# A nanobody against an Aureispira SRPBCC domain-containing protein

The binder covers a largely hydrophobic surface on this SRPBCC domain-containing protein from Aureispira. A helical stretch presents leucine, isoleucine and aromatic side chains, while nearby strands and loops add more nonpolar residues and a glutamine.

Target sequence: MSKNKIESKITIHAPIETVWAVLSNFEKYHEWNSFTPKIELTNELGSTVGLHVRLNPRSSKTILQKETLLAWEEGERLEWGITDAWLVRTIRIQHLKAIDENTTEYYTSDAFEGPLTRLILFFYRTKIQIGFDDVCTGLKKQVEGL

Starting nanobody: QLQLVESGGGLVQAGGSMRLSCAASGSIIGYIMGWHRQAPGKQRELVAAILGGLTLYDDSVKGRFTISRDNTKNTVYLQMNSLKVEDTAVYYCARFNLAKRVFEYWGQGTQVTVSS

All structures and binding effects here come from computation rather than experiment. Residues are numbered sequentially along each chain, not by an antibody scheme. Each step makes one swap in the template, the best design so far.

## CDR3 and the target's strands

What happens when binder Leu98 is swapped to Asp? Predicted affinity decreases sharply. Leucine rests against target Tyr124 and hydrogen-bonds through its backbone to target Gln65. The variant cannot be placed reliably, so its contacts offer no explanation.

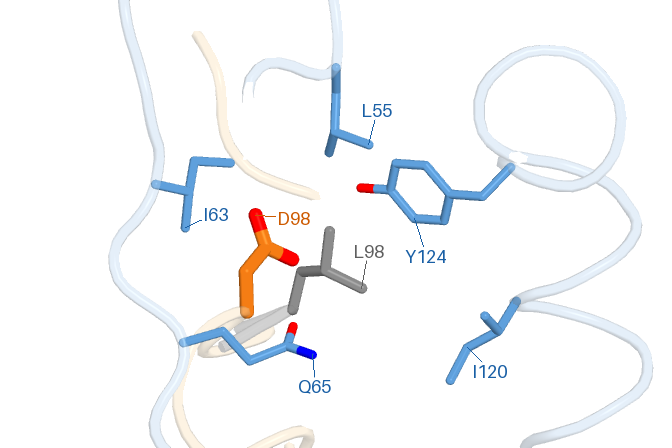
Binder Leu98 to Asp, with the old side chain gray, the new one orange, and target residues including Gln65 and Tyr124 blue. Each close-up shows one of several predicted models, with close polar atoms joined by dashes; the description keeps to bonds found in a majority of the models.

How does the neighboring swap, Ala99 to Leu, fare? It decreases predicted affinity. Alanine only grazes target Ile63, Leu64 and Gln65. Leucine may be too bulky here, though there is no dependable model of its contacts.

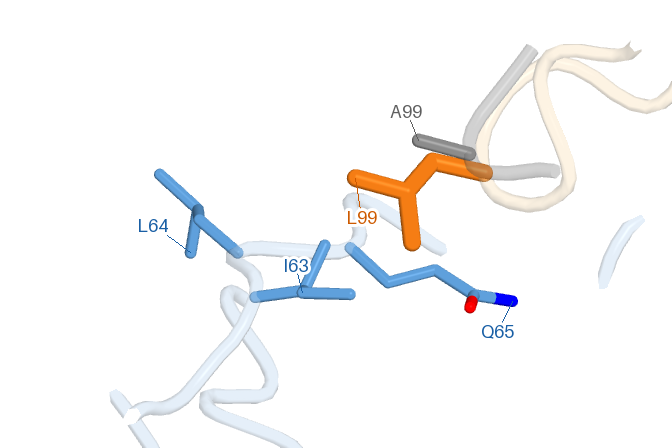
Binder Ala99 to Leu beside target Ile63, Leu64 and Gln65.

What about binder Leu98 to His? Predicted affinity decreases, though less than with Asp. A polar ring replaces the hydrocarbon that meets target Tyr124, and the binding position becomes uncertain. This template may prefer a nonpolar residue here.

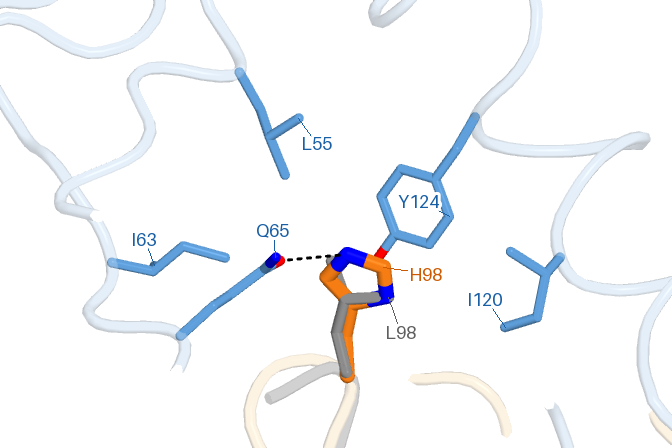
Binder Leu98 to His near target Ile63, Gln65 and Tyr124.

What does swapping binder Arg101 to Trp do? Predicted affinity increases, and this design becomes the template. Arginine hydrogen-bonds to target Gln65 and leans on Ile82. Tryptophan gives up those interactions to lie against target Gln65, Val88, Phe112 and Ile120, while binder Leu98 gains contact with target Leu55 and Ile63. The broad indole ring probably suits this mostly nonpolar patch better than a charged group does.

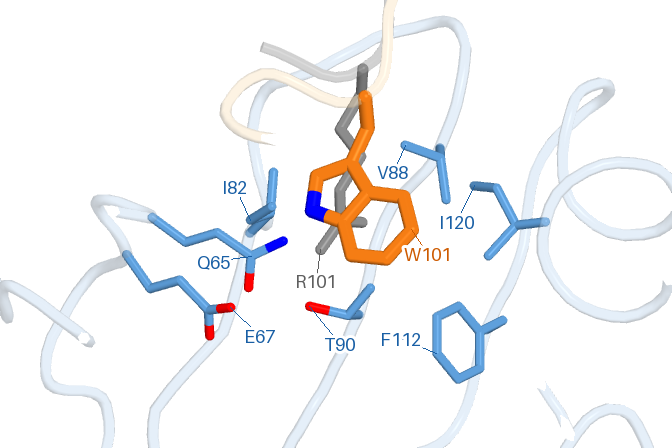
Binder Arg101 to Trp among target Gln65, Ile82, Val88, Phe112 and Ile120.

## CDR2 and CDR3 across helix and strand

Does a change of branching, binder Leu51 to Ile, matter? Predicted affinity decreases steeply. This CDR2 residue keeps touching target Phe123 and adds Leu119, but the nanobody shifts. Contacts form with target Leu116 and Phe122, while binder Ile32 and Ala49 lose target Phe123, and Ile32 also loses target Tyr124. The new packing apparently fails to repay those losses.

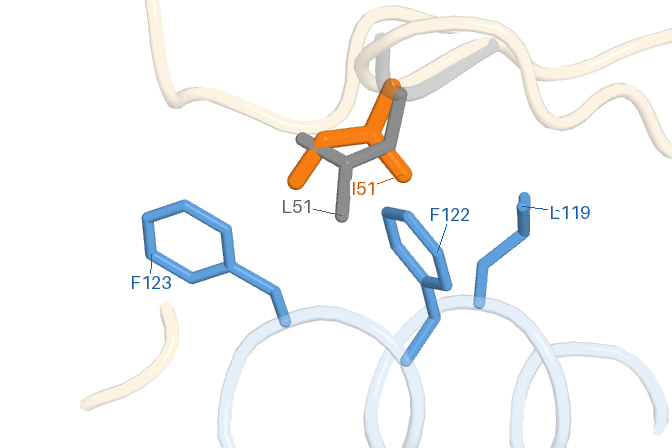
Binder Leu51 to Ile near target Leu119, Phe122 and Phe123, with the old binder overlaid on the new pose.

What follows from binder Phe96 to Val? The step brings a large decrease in predicted affinity. The CDR3 phenylalanine covers target Leu119 and Ile120. Valine is also hydrophobic but may be too short to reach them, although the variant has no trustworthy placement to confirm this.

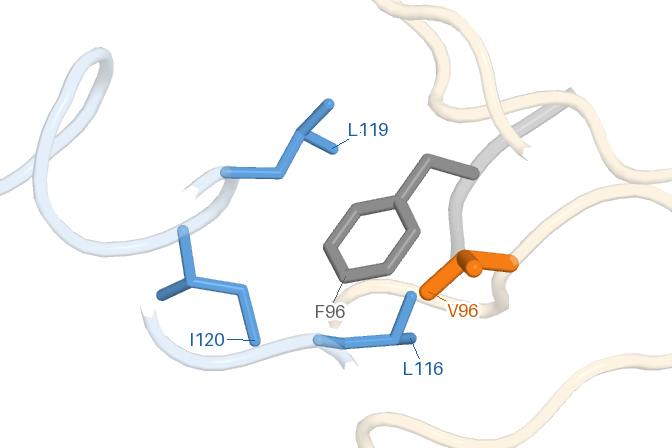
Binder Phe96 to Val beside target Leu116, Leu119 and Ile120.

How does the binder respond to swapping Ala99 to Thr? Its predicted affinity decreases greatly. Threonine, like alanine, only brushes target Ile63, Leu64 and Gln65. Elsewhere, binder Lys62 comes near target Arg118, pairing positive charges, but the local contacts do not explain so large a loss.

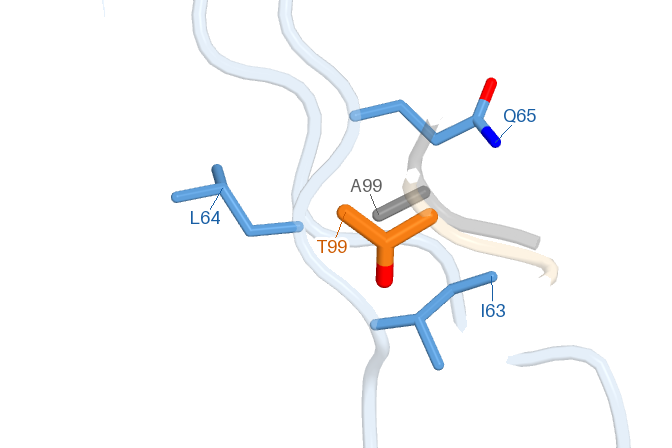
Binder Ala99 to Thr alongside target Ile63, Leu64 and Gln65.

What is the effect of Leu54 to Trp in CDR2? Predicted affinity decreases markedly. Both side chains meet target Phe123, so the larger ring finds no new partner, and binder Phe96 loses target Leu119. The added bulk may disturb how the nanobody sits on the helix.

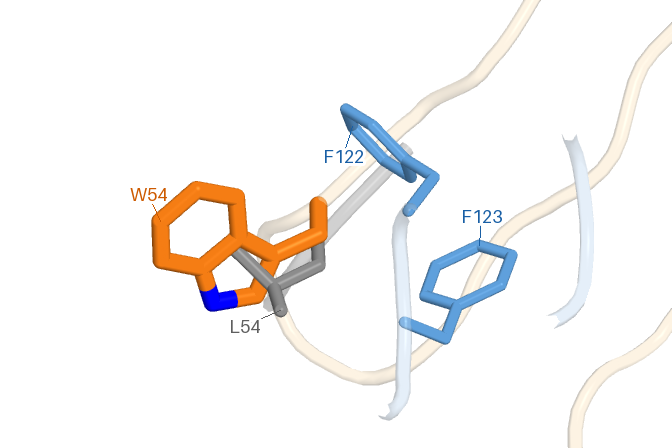
Binder Leu54 to Trp next to target Phe122 and Phe123.

## CDR3 around target Gln65 and Tyr124

What comes of binder Ala99 to Arg? Predicted affinity decreases strongly. Where alanine hardly reaches the strand, arginine lies against target Ile63 and hydrogen-bonds to the backbone of target Leu64. These gains do not explain the result; accommodating a long, charged side chain may cost more than they return.

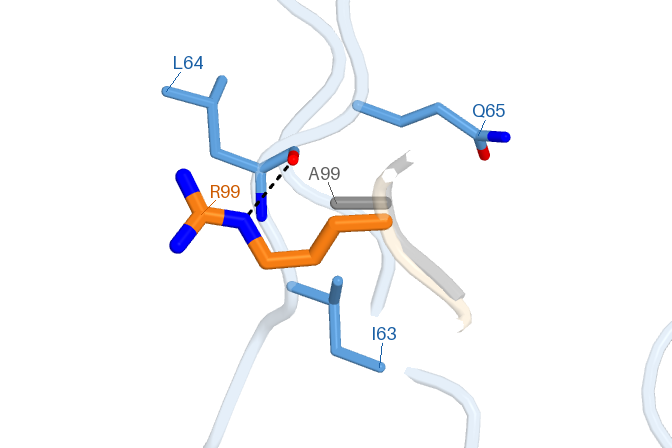
Binder Ala99 to Arg with target Ile63, Leu64 and Gln65.

How does binder Leu98 to Asp fare on the template carrying Trp101? Predicted affinity increases, and the swap is carried forward. Aspartate retains leucine's contacts with target Ile63 and Tyr124 and its backbone hydrogen bond to target Gln65. It lacks the contact with target Leu55 in this comparison but adds a hydrogen bond to Tyr124, which binder Trp101 now touches too.

This same swap fares badly in the starting design, and the templates differ only at binder position 101. Tryptophan plausibly seats the loop so that the carboxylate can meet the tyrosine hydroxyl.

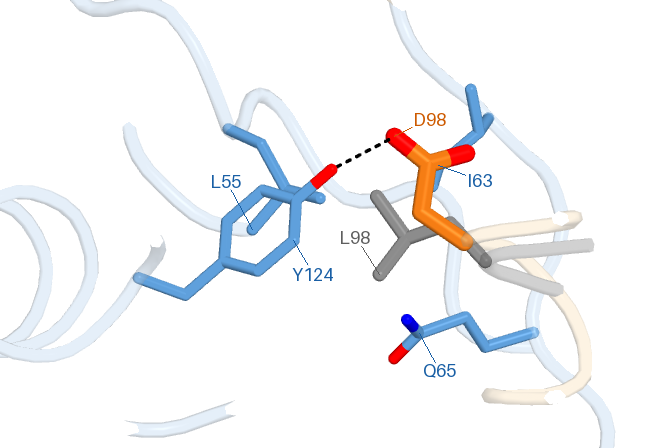
Binder Leu98 to Asp among target Leu55, Ile63, Gln65 and Tyr124.

What if binder Trp101 is swapped to Met? A steep decrease in predicted affinity follows. Tryptophan spans target Gln65, Val88, Ile120 and Tyr124, whereas the variant finds no convincing binding position. A flexible chain probably cannot replace the wide, rigid ring.

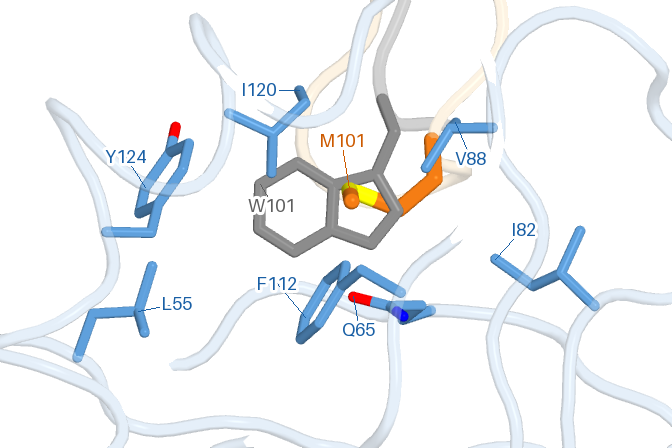
Binder Trp101 to Met near target Gln65, Val88, Ile120 and Tyr124.

## CDR1, CDR2 and the interface edge

Does Tyr31 to Gly in CDR1 make a difference? Predicted affinity is essentially unchanged, and the template keeps Tyr31. Neither residue makes lasting contact with the target, which may be why removing a whole ring matters so little.

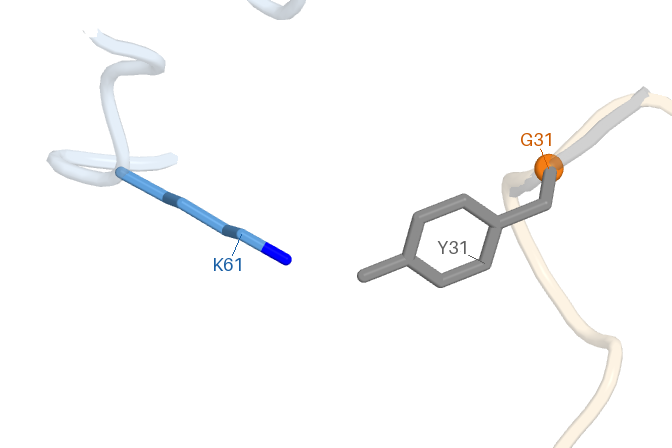
Binder Tyr31 to Gly, shown with target Lys61.

What does binder Leu54 to Glu bring? It increases predicted affinity, and Glu54 joins the template. Like leucine, glutamate rests on target Phe123, and binder Trp101 gains contact with target Leu55. Glutamate's methylenes may preserve the packing while its charge faces water, without the bulk of tryptophan. No new salt bridge accounts for the gain.

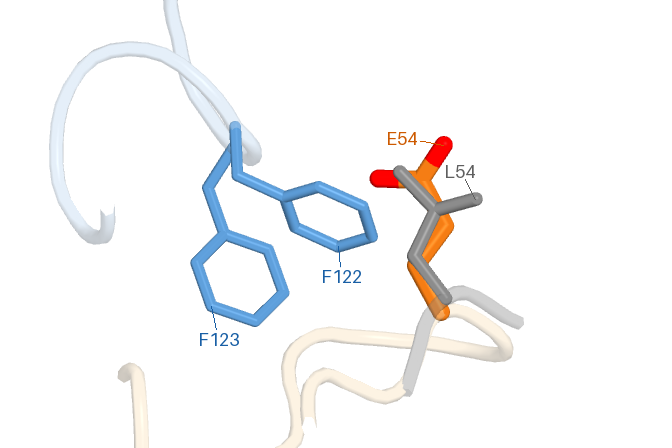
Binder Leu54 to Glu beside target Phe122 and Phe123.

## CDR3 and CDR1 against the target

How does binder Trp101 to Pro turn out? Predicted affinity decreases sharply. Proline still reaches target Val88 and Ile120 but gives up Leu55, Gln65 and Tyr124. Binder Asp98 also loses packing against target Leu55 and Ile63. As with methionine, the large ring appears to be missed, and proline may also distort the loop.

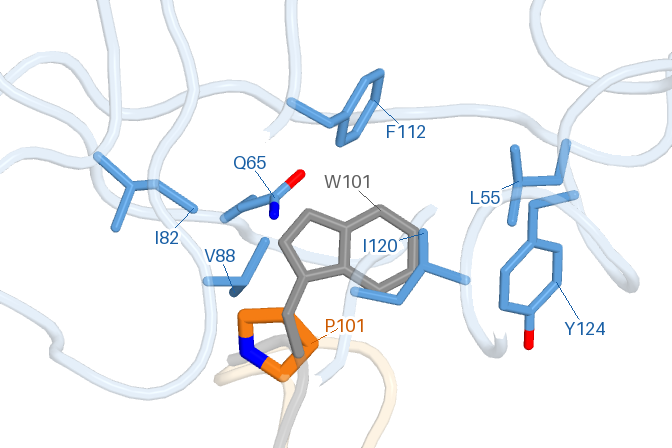
Binder Trp101 to Pro among target Leu55, Gln65, Val88, Ile120 and Tyr124.

What happens with Ile32 to Phe in CDR1? There is a large decrease in predicted affinity. Isoleucine nestles against target Phe123 and Tyr124. Another aromatic ring may not fit there, but the variant's placement is too uncertain to show why.

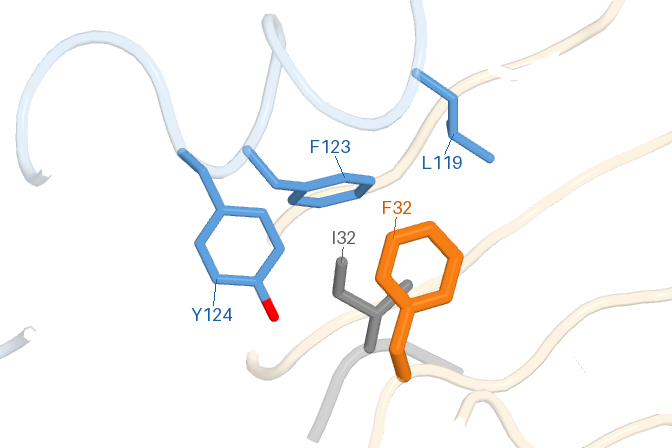
Binder Ile32 to Phe near target Leu119, Phe123 and Tyr124.

And binder Ala99 to His? Predicted affinity decreases heavily. Histidine turns alanine's glancing contact into packing against target Ile63 and a hydrogen bond to the target's Leu64 backbone. Binder Trp101 gains target Phe112, but binder Asp98 loses target Leu55 and both its packing and hydrogen bond with Tyr124. Every replacement tried at 99 is larger than alanine and fares worse, suggesting that the loop has little room for bulk here.

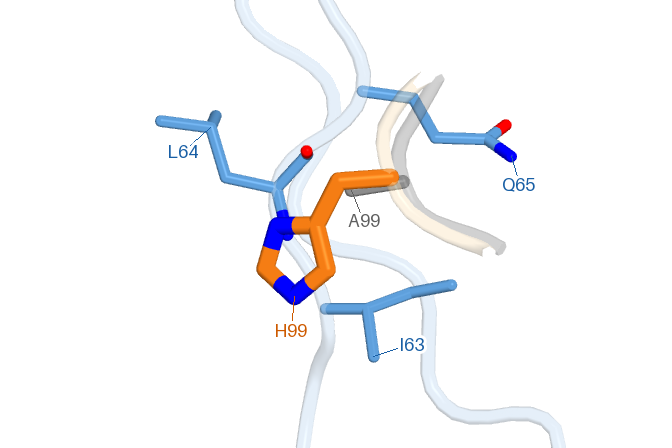
Binder Ala99 to His beside target Ile63, Leu64 and Gln65.

What results from binder Ile32 to Asp? Predicted affinity decreases greatly. A carboxylate replaces the hydrocarbon that meets target Phe123 and Tyr124, and no reliable arrangement emerges. Together with the phenylalanine step, this suggests that both size and nonpolar character matter here.

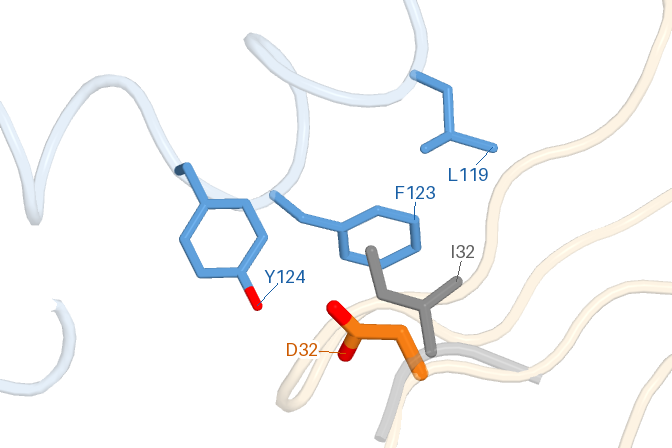
Binder Ile32 to Asp near target Leu119, Phe123 and Tyr124, with the variant overlaid on the earlier design's pose.

## The whole interface

The best design combines Arg101 to Trp, Leu98 to Asp and Leu54 to Glu, and its predicted affinity is far higher than that of the starting nanobody.

Final nanobody: QLQLVESGGGLVQAGGSMRLSCAASGSIIGYIMGWHRQAPGKQRELVAAILGGETLYDDSVKGRFTISRDNTKNTVYLQMNSLKVEDTAVYYCARFNDAKWVFEYWGQGTQVTVSS

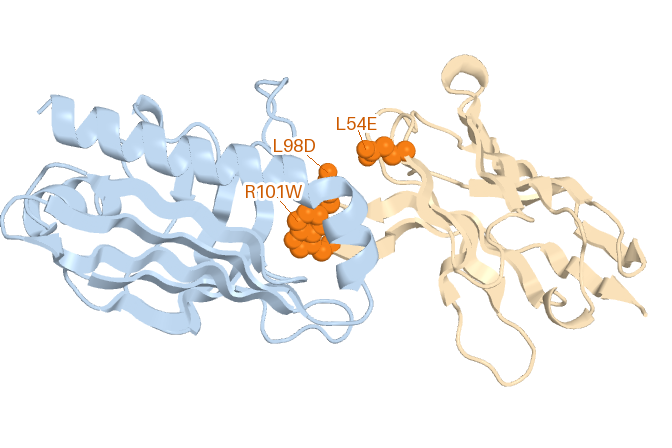
The final complex, with the target pale blue, the binder pale orange, and the changed side chains Glu54, Asp98 and Trp101 as orange spheres.

The predictions favor a close hydrophobic fit over the target's helix. Binder Ile32, Ala49, Leu51 and Leu56 gather around target Phe123, while binder Leu46, Phe96 and Phe103 cover target Leu119. Shape appears to count: the binder does best with isoleucine at 32, leucine at 51 and an aromatic ring at 96. Its position 54 favors glutamate over leucine or tryptophan.

Between the target's helix and strands, the predictions favor a broad ring at binder 101 and a small side chain at 99. Aspartate at binder 98 hydrogen-bonds to target Tyr124, and helps only on the template carrying Trp101. The binder swaps to avoid are those that shrink 96 or 101, enlarge 99, put a bulky ring at 32 or 54, place an acid at 32 or move the branch at 51, even when they add contacts.